Student: A phenylalanine sits on a strand of this target, ubiquitin-related modifier 1 homolog from Strongyloidea, facing a 91-residue minibinder. What surrounds it?

Target: MAGVHLNLEFSGGCEFLVGNQKEHKVTVPCDGDSVTVFELIRYVKEVMLKDCNRSDLLVEGGTVRPGVLVLVNECDWELLGCVRFTSHTTIFICNMYYKNHR

Starting binder: EKYKIIPPEDVKQLADMVAENFGGKSRESQIKIFAIALRHYFKYELGLFVAQEAFVKFLTDNWEAVLKGVEENKLEILADEKGNVIYRLAN

The two are predicted to dock like this:
Amino acid sequence: MAGVHLNLEFSGGCEFLVGNQKEHKVTVPCDGDSVTVFELIRYVKEVMLKDCNRSDLLVEGGTVRPGVLVLVNECDWELLGCVRFTSHTTIFICNMYYKNHR
Amino acid sequence: EKYKIIPPEDVKQLADMVAENFGGKSRESQIKIFAIALRHYFKYELGLFVAQEAFVKFLTDNWEAVLKGVEENKLEILADEKGNVIYRLAN
């Protein structure tokens, strides 16, 4: 299946949900040459976290959980809502509240 | 007048997140990302919306003092409903 080829960089503890690997090269299926943040988040939840019972640490109510930053070329996804991005975009997914201890 | 405050330990946590994940980027990029984190903190933890540009300006204008205050774990950042952003050193 064709799709959009993305570089996902998980950090701030988010990488623990995806096998302790920070960098993931993925192909997000789509009919065109671009995806929205919402399509990416759905792919992350349904494909990358399908066997994880803690997807709630990243995705809540069909959107990004508060405290998790999603940066598309250093731009906050909340300011880019409906913007689509194409192949070879790097998306950083980072829990800004990750702590060394409780 | 009514300032909401991010305490020093939370300021340091955000600054460390930026340094650990974006420390190889330019100062301008690190400031922008730190401002994003501050906007999210004030919005979701304190219920206060402040434009991202206010945090960018604050960090740009005070970068050296911010870095020192973070290193010493004494930096508080304060914002009000008018979009004023200031800092003070706890102790």
């Amino acid at each position: 299946m064709a799709g959009v080829h993305l570089n996902l960089e998980f950090s701030g503890g988010c990488e623990f949900l995806v096998g302790n690997q920070k960098e993931h090269k993925v192909t997000v299926p789509c009919d065109g040459d671009s995806v929205t943040v919402f399509e990416l988040i759905r792919y992350v939840k349904e494909v990358m976290l399908k066997d994880c019972n803690r997807s709630d640490l990243l995705v809540e109510g069909g959107t990004v959980r508060p405290g998790v930053l999603v940066l598309v070329n250093e731009c906050d996804w909340e300011l880019l809502g409906c913007v689509r991005f194409t192949s070879h975009t790097t998306i950083f997914i980072c829990n800004m509240y990750y702590k060394n201890h409780r | 007048e009514k300032y909401k405050i991010i305490p020093p330990e939370d300021v340091k946590q955000l600054a460390d997140m930026v340094a650990e994940n974006f420390g190889g980027k330019s100062r301008e990029s690190q400031i922008k990302i730190f401002a994003i984190a501050l906007r999210h903190y004030f919005k979701y933890e304190l219920g206060l919306f402040v434009a991202q540009e206010a945090f960018v300006k604050f960090l740009t204008d005070n970068w050296e003092a911010v870095l020192k205050g973070v290193e010493e774990n004494k930096l508080e950042i304060l914002a009000d409903e008018k979009g004023n952003v200031i800092y003070r050193l706890a102790n």

Tutor: That is target Phe92, part of a hydrophobic patch with Leu69, Leu71, Cys94 and Met96. The binder's first two helices cover it, and the second also reaches target Tyr97 and the acidic Glu74, Asp76 and Glu78. All structures and binding effects here are computed estimates, not measurements. Each variant is built on the best design so far, the template.

Student: Is Phe22Tyr with Glu45Leu predicted to improve on the template?

Tutor: No, it is a step backward. Binder residue 22, on the first helix, keeps target Phe92 but trades Leu71 for Glu74. On the second helix, Leu45 cannot make the glutamate's hydrogen bond to target Tyr97. Either that loss or a hydroxyl in a greasy patch could be responsible.

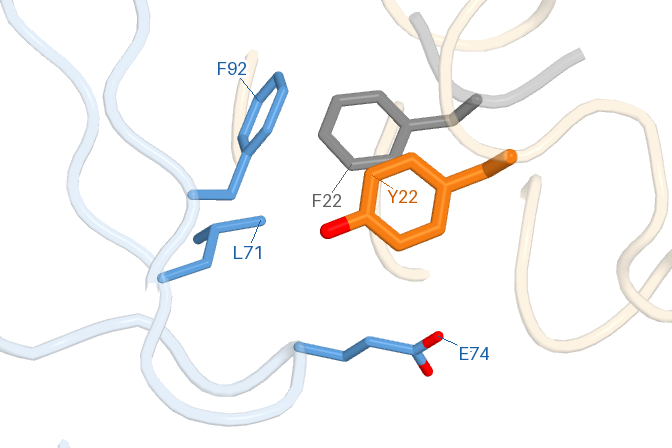
Phe22Tyr, with the old side chain gray, the new one orange, and target Leu71, Glu74 and Phe92 blue. Only one of the repeated predictions is pictured each time, with dashes for its possible hydrogen bonds; a bond that most other predictions lack is treated as absent in the text.

Student: Where does Lys25Phe with Ser29Lys land relative to the template?

Tutor: Above it in predicted binding, so both mutations carry forward. In a binder loop, Lys25 only grazes target Glu74, whereas Phe25 rests against Glu74 and Phe92. On the second helix, Lys29 replaces serine's hydrogen bond to target Glu74 with a salt bridge. Aromatic contact and charge pairing may both help.

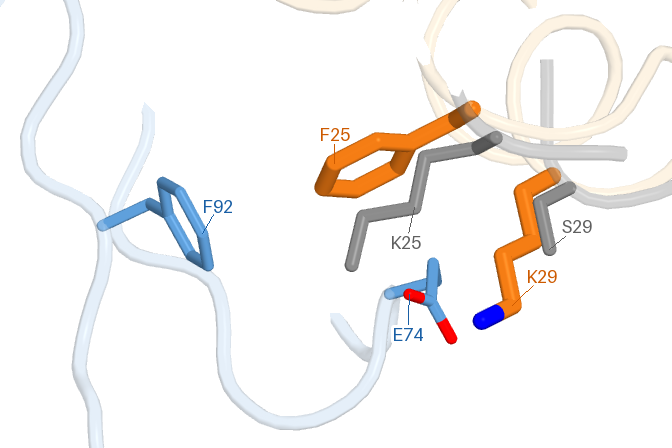
Lys25Phe and Ser29Lys beside target Glu74 and Phe92.

Student: Ile33His with Gln52Phe: good idea or bad idea for binding?

Tutor: Bad idea; predicted binding drops sharply. The template's Ile33, on the second helix, touches target Leu71 and Glu74, and its Gln52, on the third, meets target Leu79. The variant cannot be placed reliably, so there are no new contacts to explain the drop.

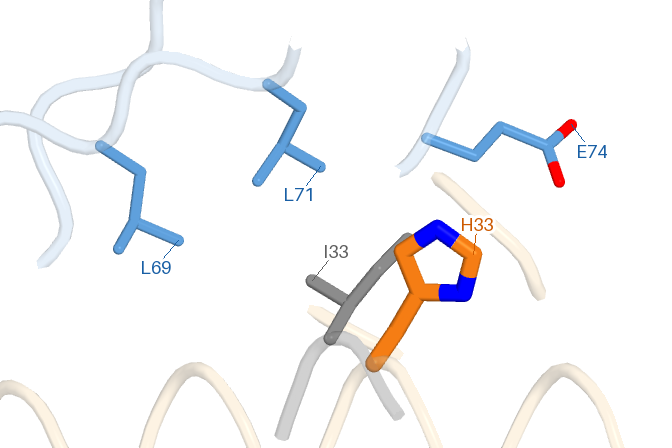
Ile33His with target Leu69, Leu71 and Glu74.

Student: Briefly, what is the expected effect of Phe22Leu with Ile33Trp?

Tutor: It is expected to diminish binding. Binder Phe22 lies against target Leu71, Phe92 and Cys94, while leucine finds no lasting contact. Binder Trp33 keeps target Leu71 and exchanges Glu74 for Phe92, but apparently cannot stand in for the missing ring.

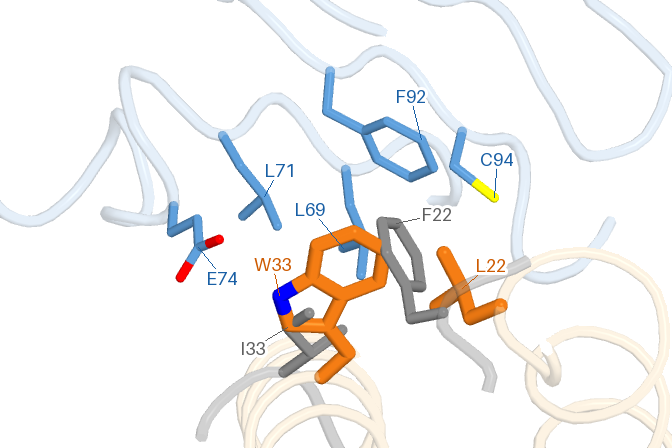
Ile33Trp and Phe22Leu with target Leu71, Glu74, Phe92 and Cys94.

Student: Rank Met17Phe with Lys29Ser against the template: which binds more strongly?

Tutor: The template, by prediction. On the first helix, Met17 touches target Gly12 and Met96, while phenylalanine spreads over Leu69, Cys94, Asn95 and Met96. Binder Ser29, however, reduces the salt bridge with target Glu74 to a hydrogen bond. The lost charge may outweigh the broader contact, or the ring may fit poorly.

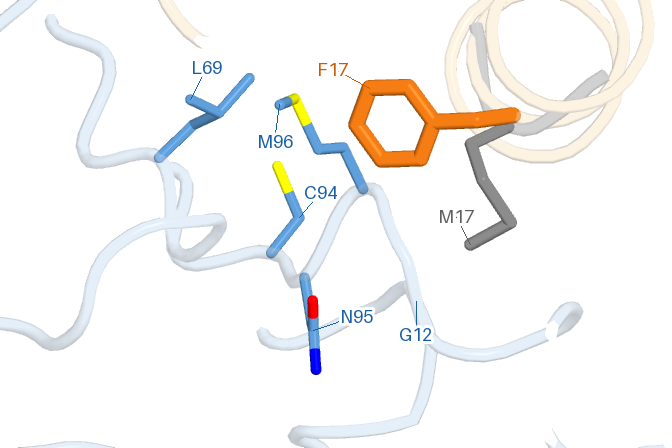
Met17Phe with target Gly12, Leu69, Cys94, Asn95 and Met96.

Student: Is Ala37Phe with His40Met predicted to be an improvement?

Tutor: No, a large step backward, with no dependable placement on the target. In the template's second helix, Ala37 touches target Met96, while His40 contacts target Leu69 and Glu78 and hydrogen-bonds to Asp76. Crowding by phenylalanine and loss of that bond are plausible causes, but only guesses.

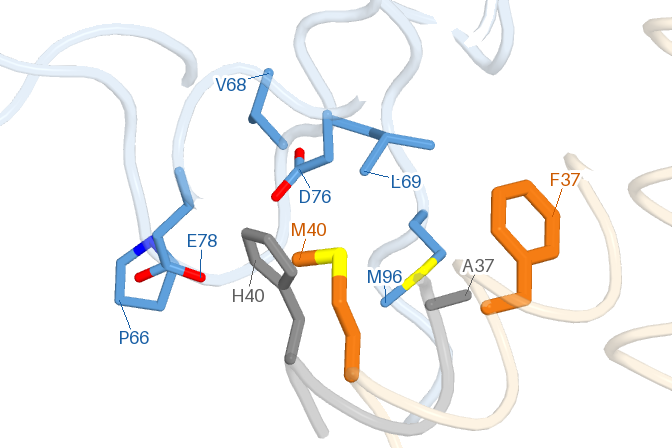
His40Met and Ala37Phe with target Leu69, Asp76, Glu78 and Met96.

Student: Where does Asn21Thr with Tyr44Asn land?

Tutor: About on par in the prediction, and the template stays. On the first helix, residue 21 keeps target Cys94 but leaves Ser11. On the second, residue 44 keeps target Pro66 but loses its hydrogen bond to Glu78. Those contacts seem dispensable, unless the mutations offset each other.

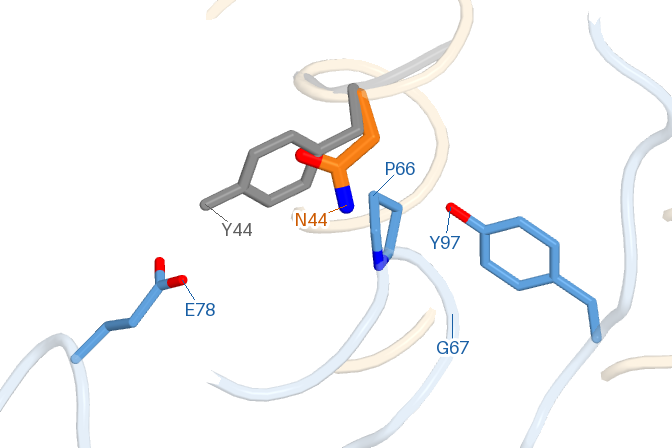
Tyr44Asn with target Pro66, Gly67, Glu78 and Tyr97.

Student: Asn21Phe plus Phe22Trp: good idea or bad?

Tutor: Bad; modelled affinity falls steeply. Binder Phe21 adds target Gly12, Phe92 and Tyr98 to its neighbours, and Trp22 trades target Cys94 for Glu74. Yet binder Phe25 loses target Glu74, and binder Ile33 loses target Leu71. The bigger rings may pry nearby contacts apart.

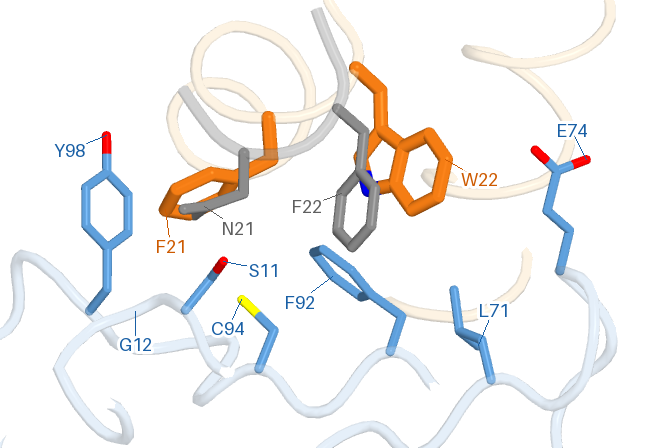
Asn21Phe and Phe22Trp with target Ser11, Leu71, Phe92, Cys94 and Tyr98.

Student: What should I expect from Ile36Thr with Tyr41Phe?

Tutor: Enhanced binding is expected, and both second-helix mutations join the template. Thr36 gives up target Leu71 but keeps Leu69 and Asp76, and Phe41 meets target Tyr97 as tyrosine does. A small polar group may suit the aspartate's surroundings, and a ring without a hydroxyl may be easier to bury, but no new contact explains the gain.

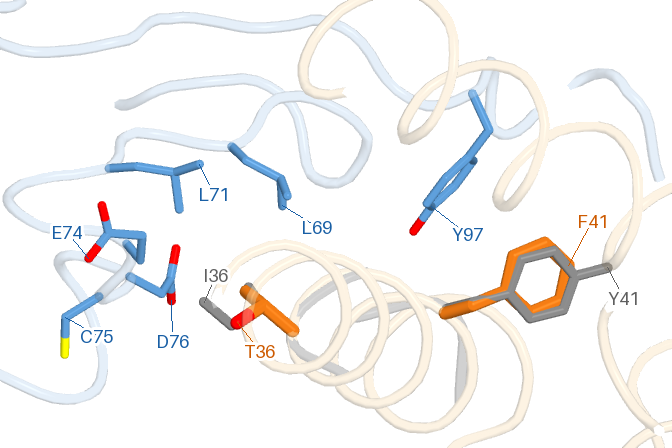
Ile36Thr and Tyr41Phe with target Leu69, Leu71, Asp76 and Tyr97.

Student: Which binds more strongly, Asp10Gln with Leu14Val or the template?

Tutor: The template, by a wide predicted margin. Binder Gln10 hydrogen-bonds to the backbone of target Tyr98, where aspartate has no stable partner. But on the first helix, the shorter Val14 loses target Met96 and keeps only Tyr97. Binder Gln13 and Glu45 also lose their hydrogen bonds to those target residues, suggesting a less snug fit along that loop.

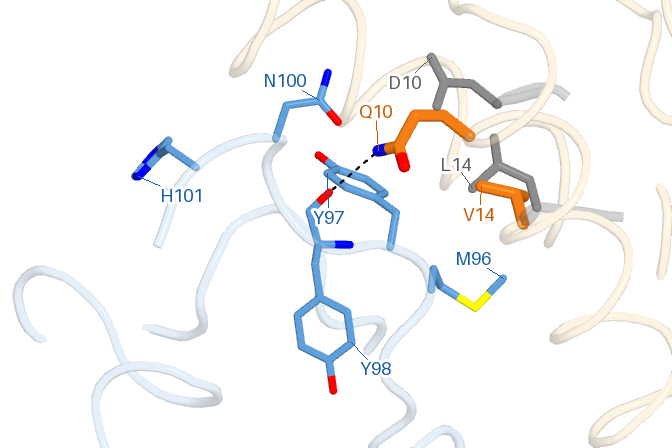
Leu14Val and Asp10Gln with target Met96, Tyr97 and Tyr98.

Student: Does Phe22Met with Ile33Tyr improve on the template?

Tutor: No, it is predicted to be much weaker. Binder Met22 retains target Phe92 but loses Leu71 and Cys94, and Tyr33 retains target Leu71 but loses Glu74. Binder Phe25 also comes away from its partners. Flexible methionine probably covers this patch less well than a flat ring, and tyrosine may crowd it.

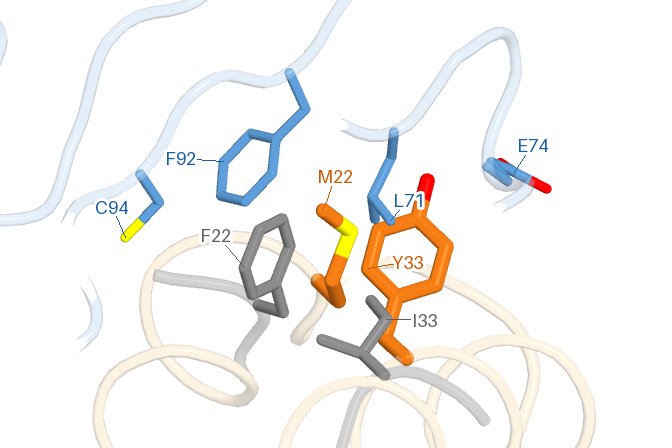
Phe22Met and Ile33Tyr with target Leu71, Glu74, Phe92 and Cys94.

Student: Where does Asp10Tyr with Phe22Leu fall relative to the template?

Tutor: Far below it, as computed. Binder Tyr10 gains a hydrogen bond to the backbone of target Asn100, but Leu22 reaches only target Phe92, leaving Leu71 and Cys94. A bond at the rim seemingly fails to repay lost contact at the centre.

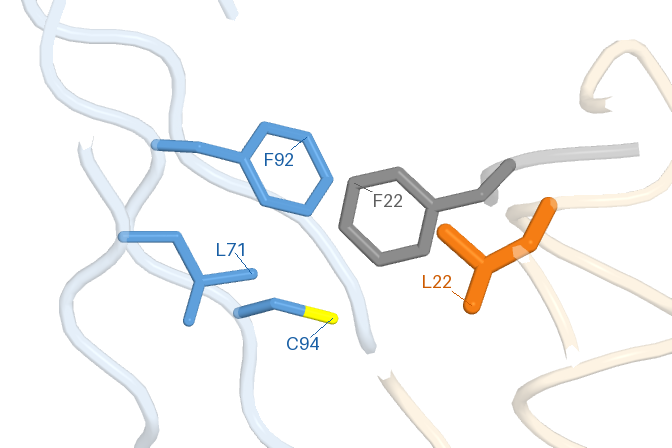
Phe22Leu with target Leu71, Phe92 and Cys94.

Student: And Lys29Leu with Ile33Leu, good or bad for binding?

Tutor: Bad; predicted binding drops a long way. Binder Leu29 still touches target Glu74 but has no charge for a salt bridge. Binder Leu33 keeps target Leu71 and loses Glu74, while binder Phe22 slips off target Phe92. Both charge and side-chain branching may matter here.

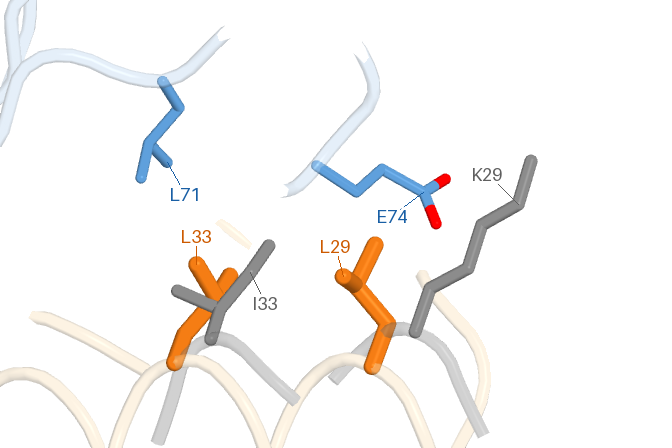
Ile33Leu and Lys29Leu with target Leu71 and Glu74.

Student: In short, what is the expected effect of Phe49Leu with Asp80Ser?

Tutor: It is expected to enhance binding, so both enter the template. Binder residue 49 sits in a loop and residue 80 in a strand, and neither holds a steady contact with the target before or after. Binder Arg39 loses its contact with target Leu79. The contacts do not explain this gain.

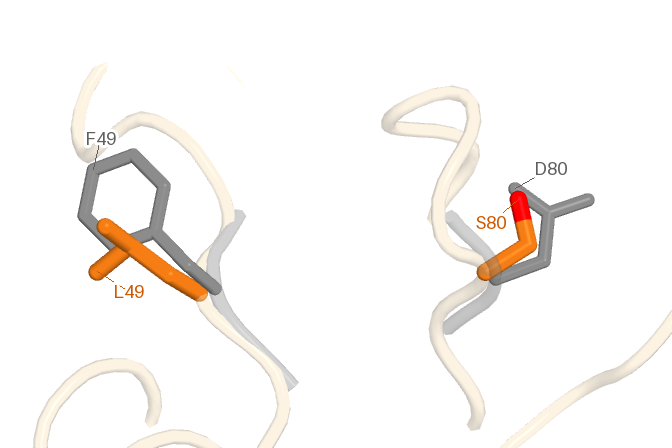
Phe49Leu and Asp80Ser, with no target residue close enough to draw.

Student: Rank Lys29His with Tyr44Gln against the template.

Tutor: The template is predicted to bind far more strongly. Binder His29 offers target Glu74 a hydrogen bond in place of the salt bridge, and Gln44 keeps target Pro66 but loses Glu78. Since the earlier Tyr44Asn variant tolerates a similar loss, the mostly uncharged histidine is the likelier cause, though it is not tested alone.

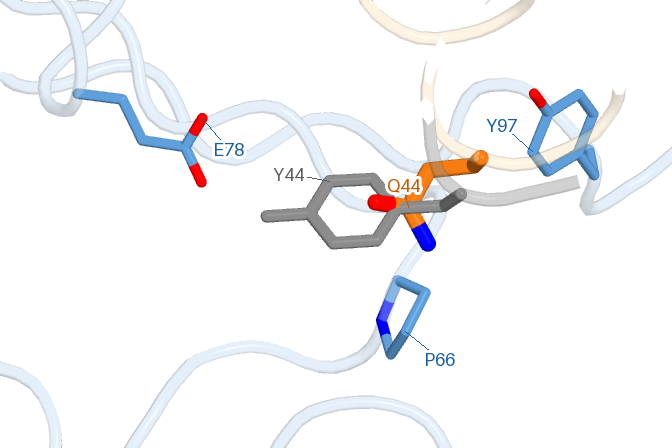
Tyr44Gln with target Pro66, Glu78 and Tyr97.

Student: Is Phe25Leu with Phe41Tyr predicted to be an improvement?

Tutor: No, a big step backward. Binder Leu25 loses target Phe92 and scarcely brushes Glu74. Binder Tyr41 still meets target Tyr97, though binder Leu14 no longer does. The missing loop ring, the restored hydroxyl or both could account for it.

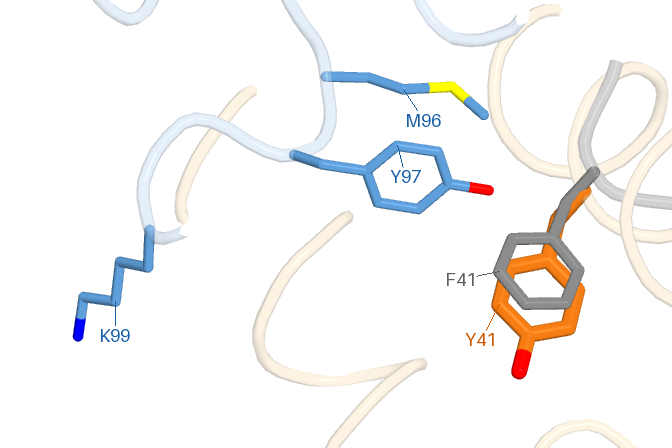
Phe41Tyr with target Met96, Tyr97 and Lys99.

Student: Which design comes out best overall?

Tutor: The one carrying Lys25Phe, Ser29Lys, Ile36Thr, Tyr41Phe, Phe49Leu and Asp80Ser. It is predicted to bind far better than the start, with a confidently modelled interface.

Final binder: EKYKIIPPEDVKQLADMVAENFGGFSREKQIKIFATALRHFFKYELGLLVAQEAFVKFLTDNWEAVLKGVEENKLEILASEKGNVIYRLAN

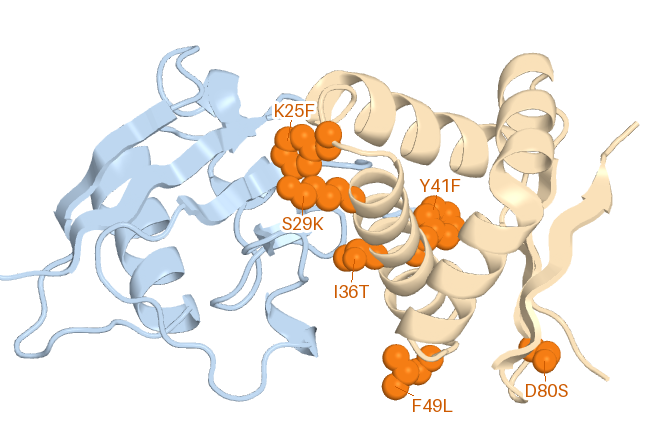
The final complex, with the target pale blue, the binder pale orange, and side chains that differ from the start as orange spheres.

Student: So what does this target want from a binder?

Tutor: The predictions favor closely fitted hydrophobic cover over target Leu71, Phe92 and Cys94, supplied by binder Phe22, Phe25 and Ile33. Beside it, they favor a positive charge, binder Lys29, paired with target Glu74.

Around target Leu69 and Asp76, the favored design has a small polar Thr36 and a hydrogen-bonding His40. Against target Met96 and Tyr97, it places nonpolar Leu14, Met17, Ala37 and Phe41, with hydrogen bonds from its Gln13 and Glu45. Binder Lys43 and Tyr44 engage target Glu78, although the tyrosine appears replaceable.

The predictions disfavor variants that replace binder Phe22 or Ile33, remove the charge at 29, shorten 14 or 25, or put large rings at 17, 21 or 37. Extra contacts do not reliably help when established ones are lost. Because the mutations all come in pairs, each preference for a single position remains an inference.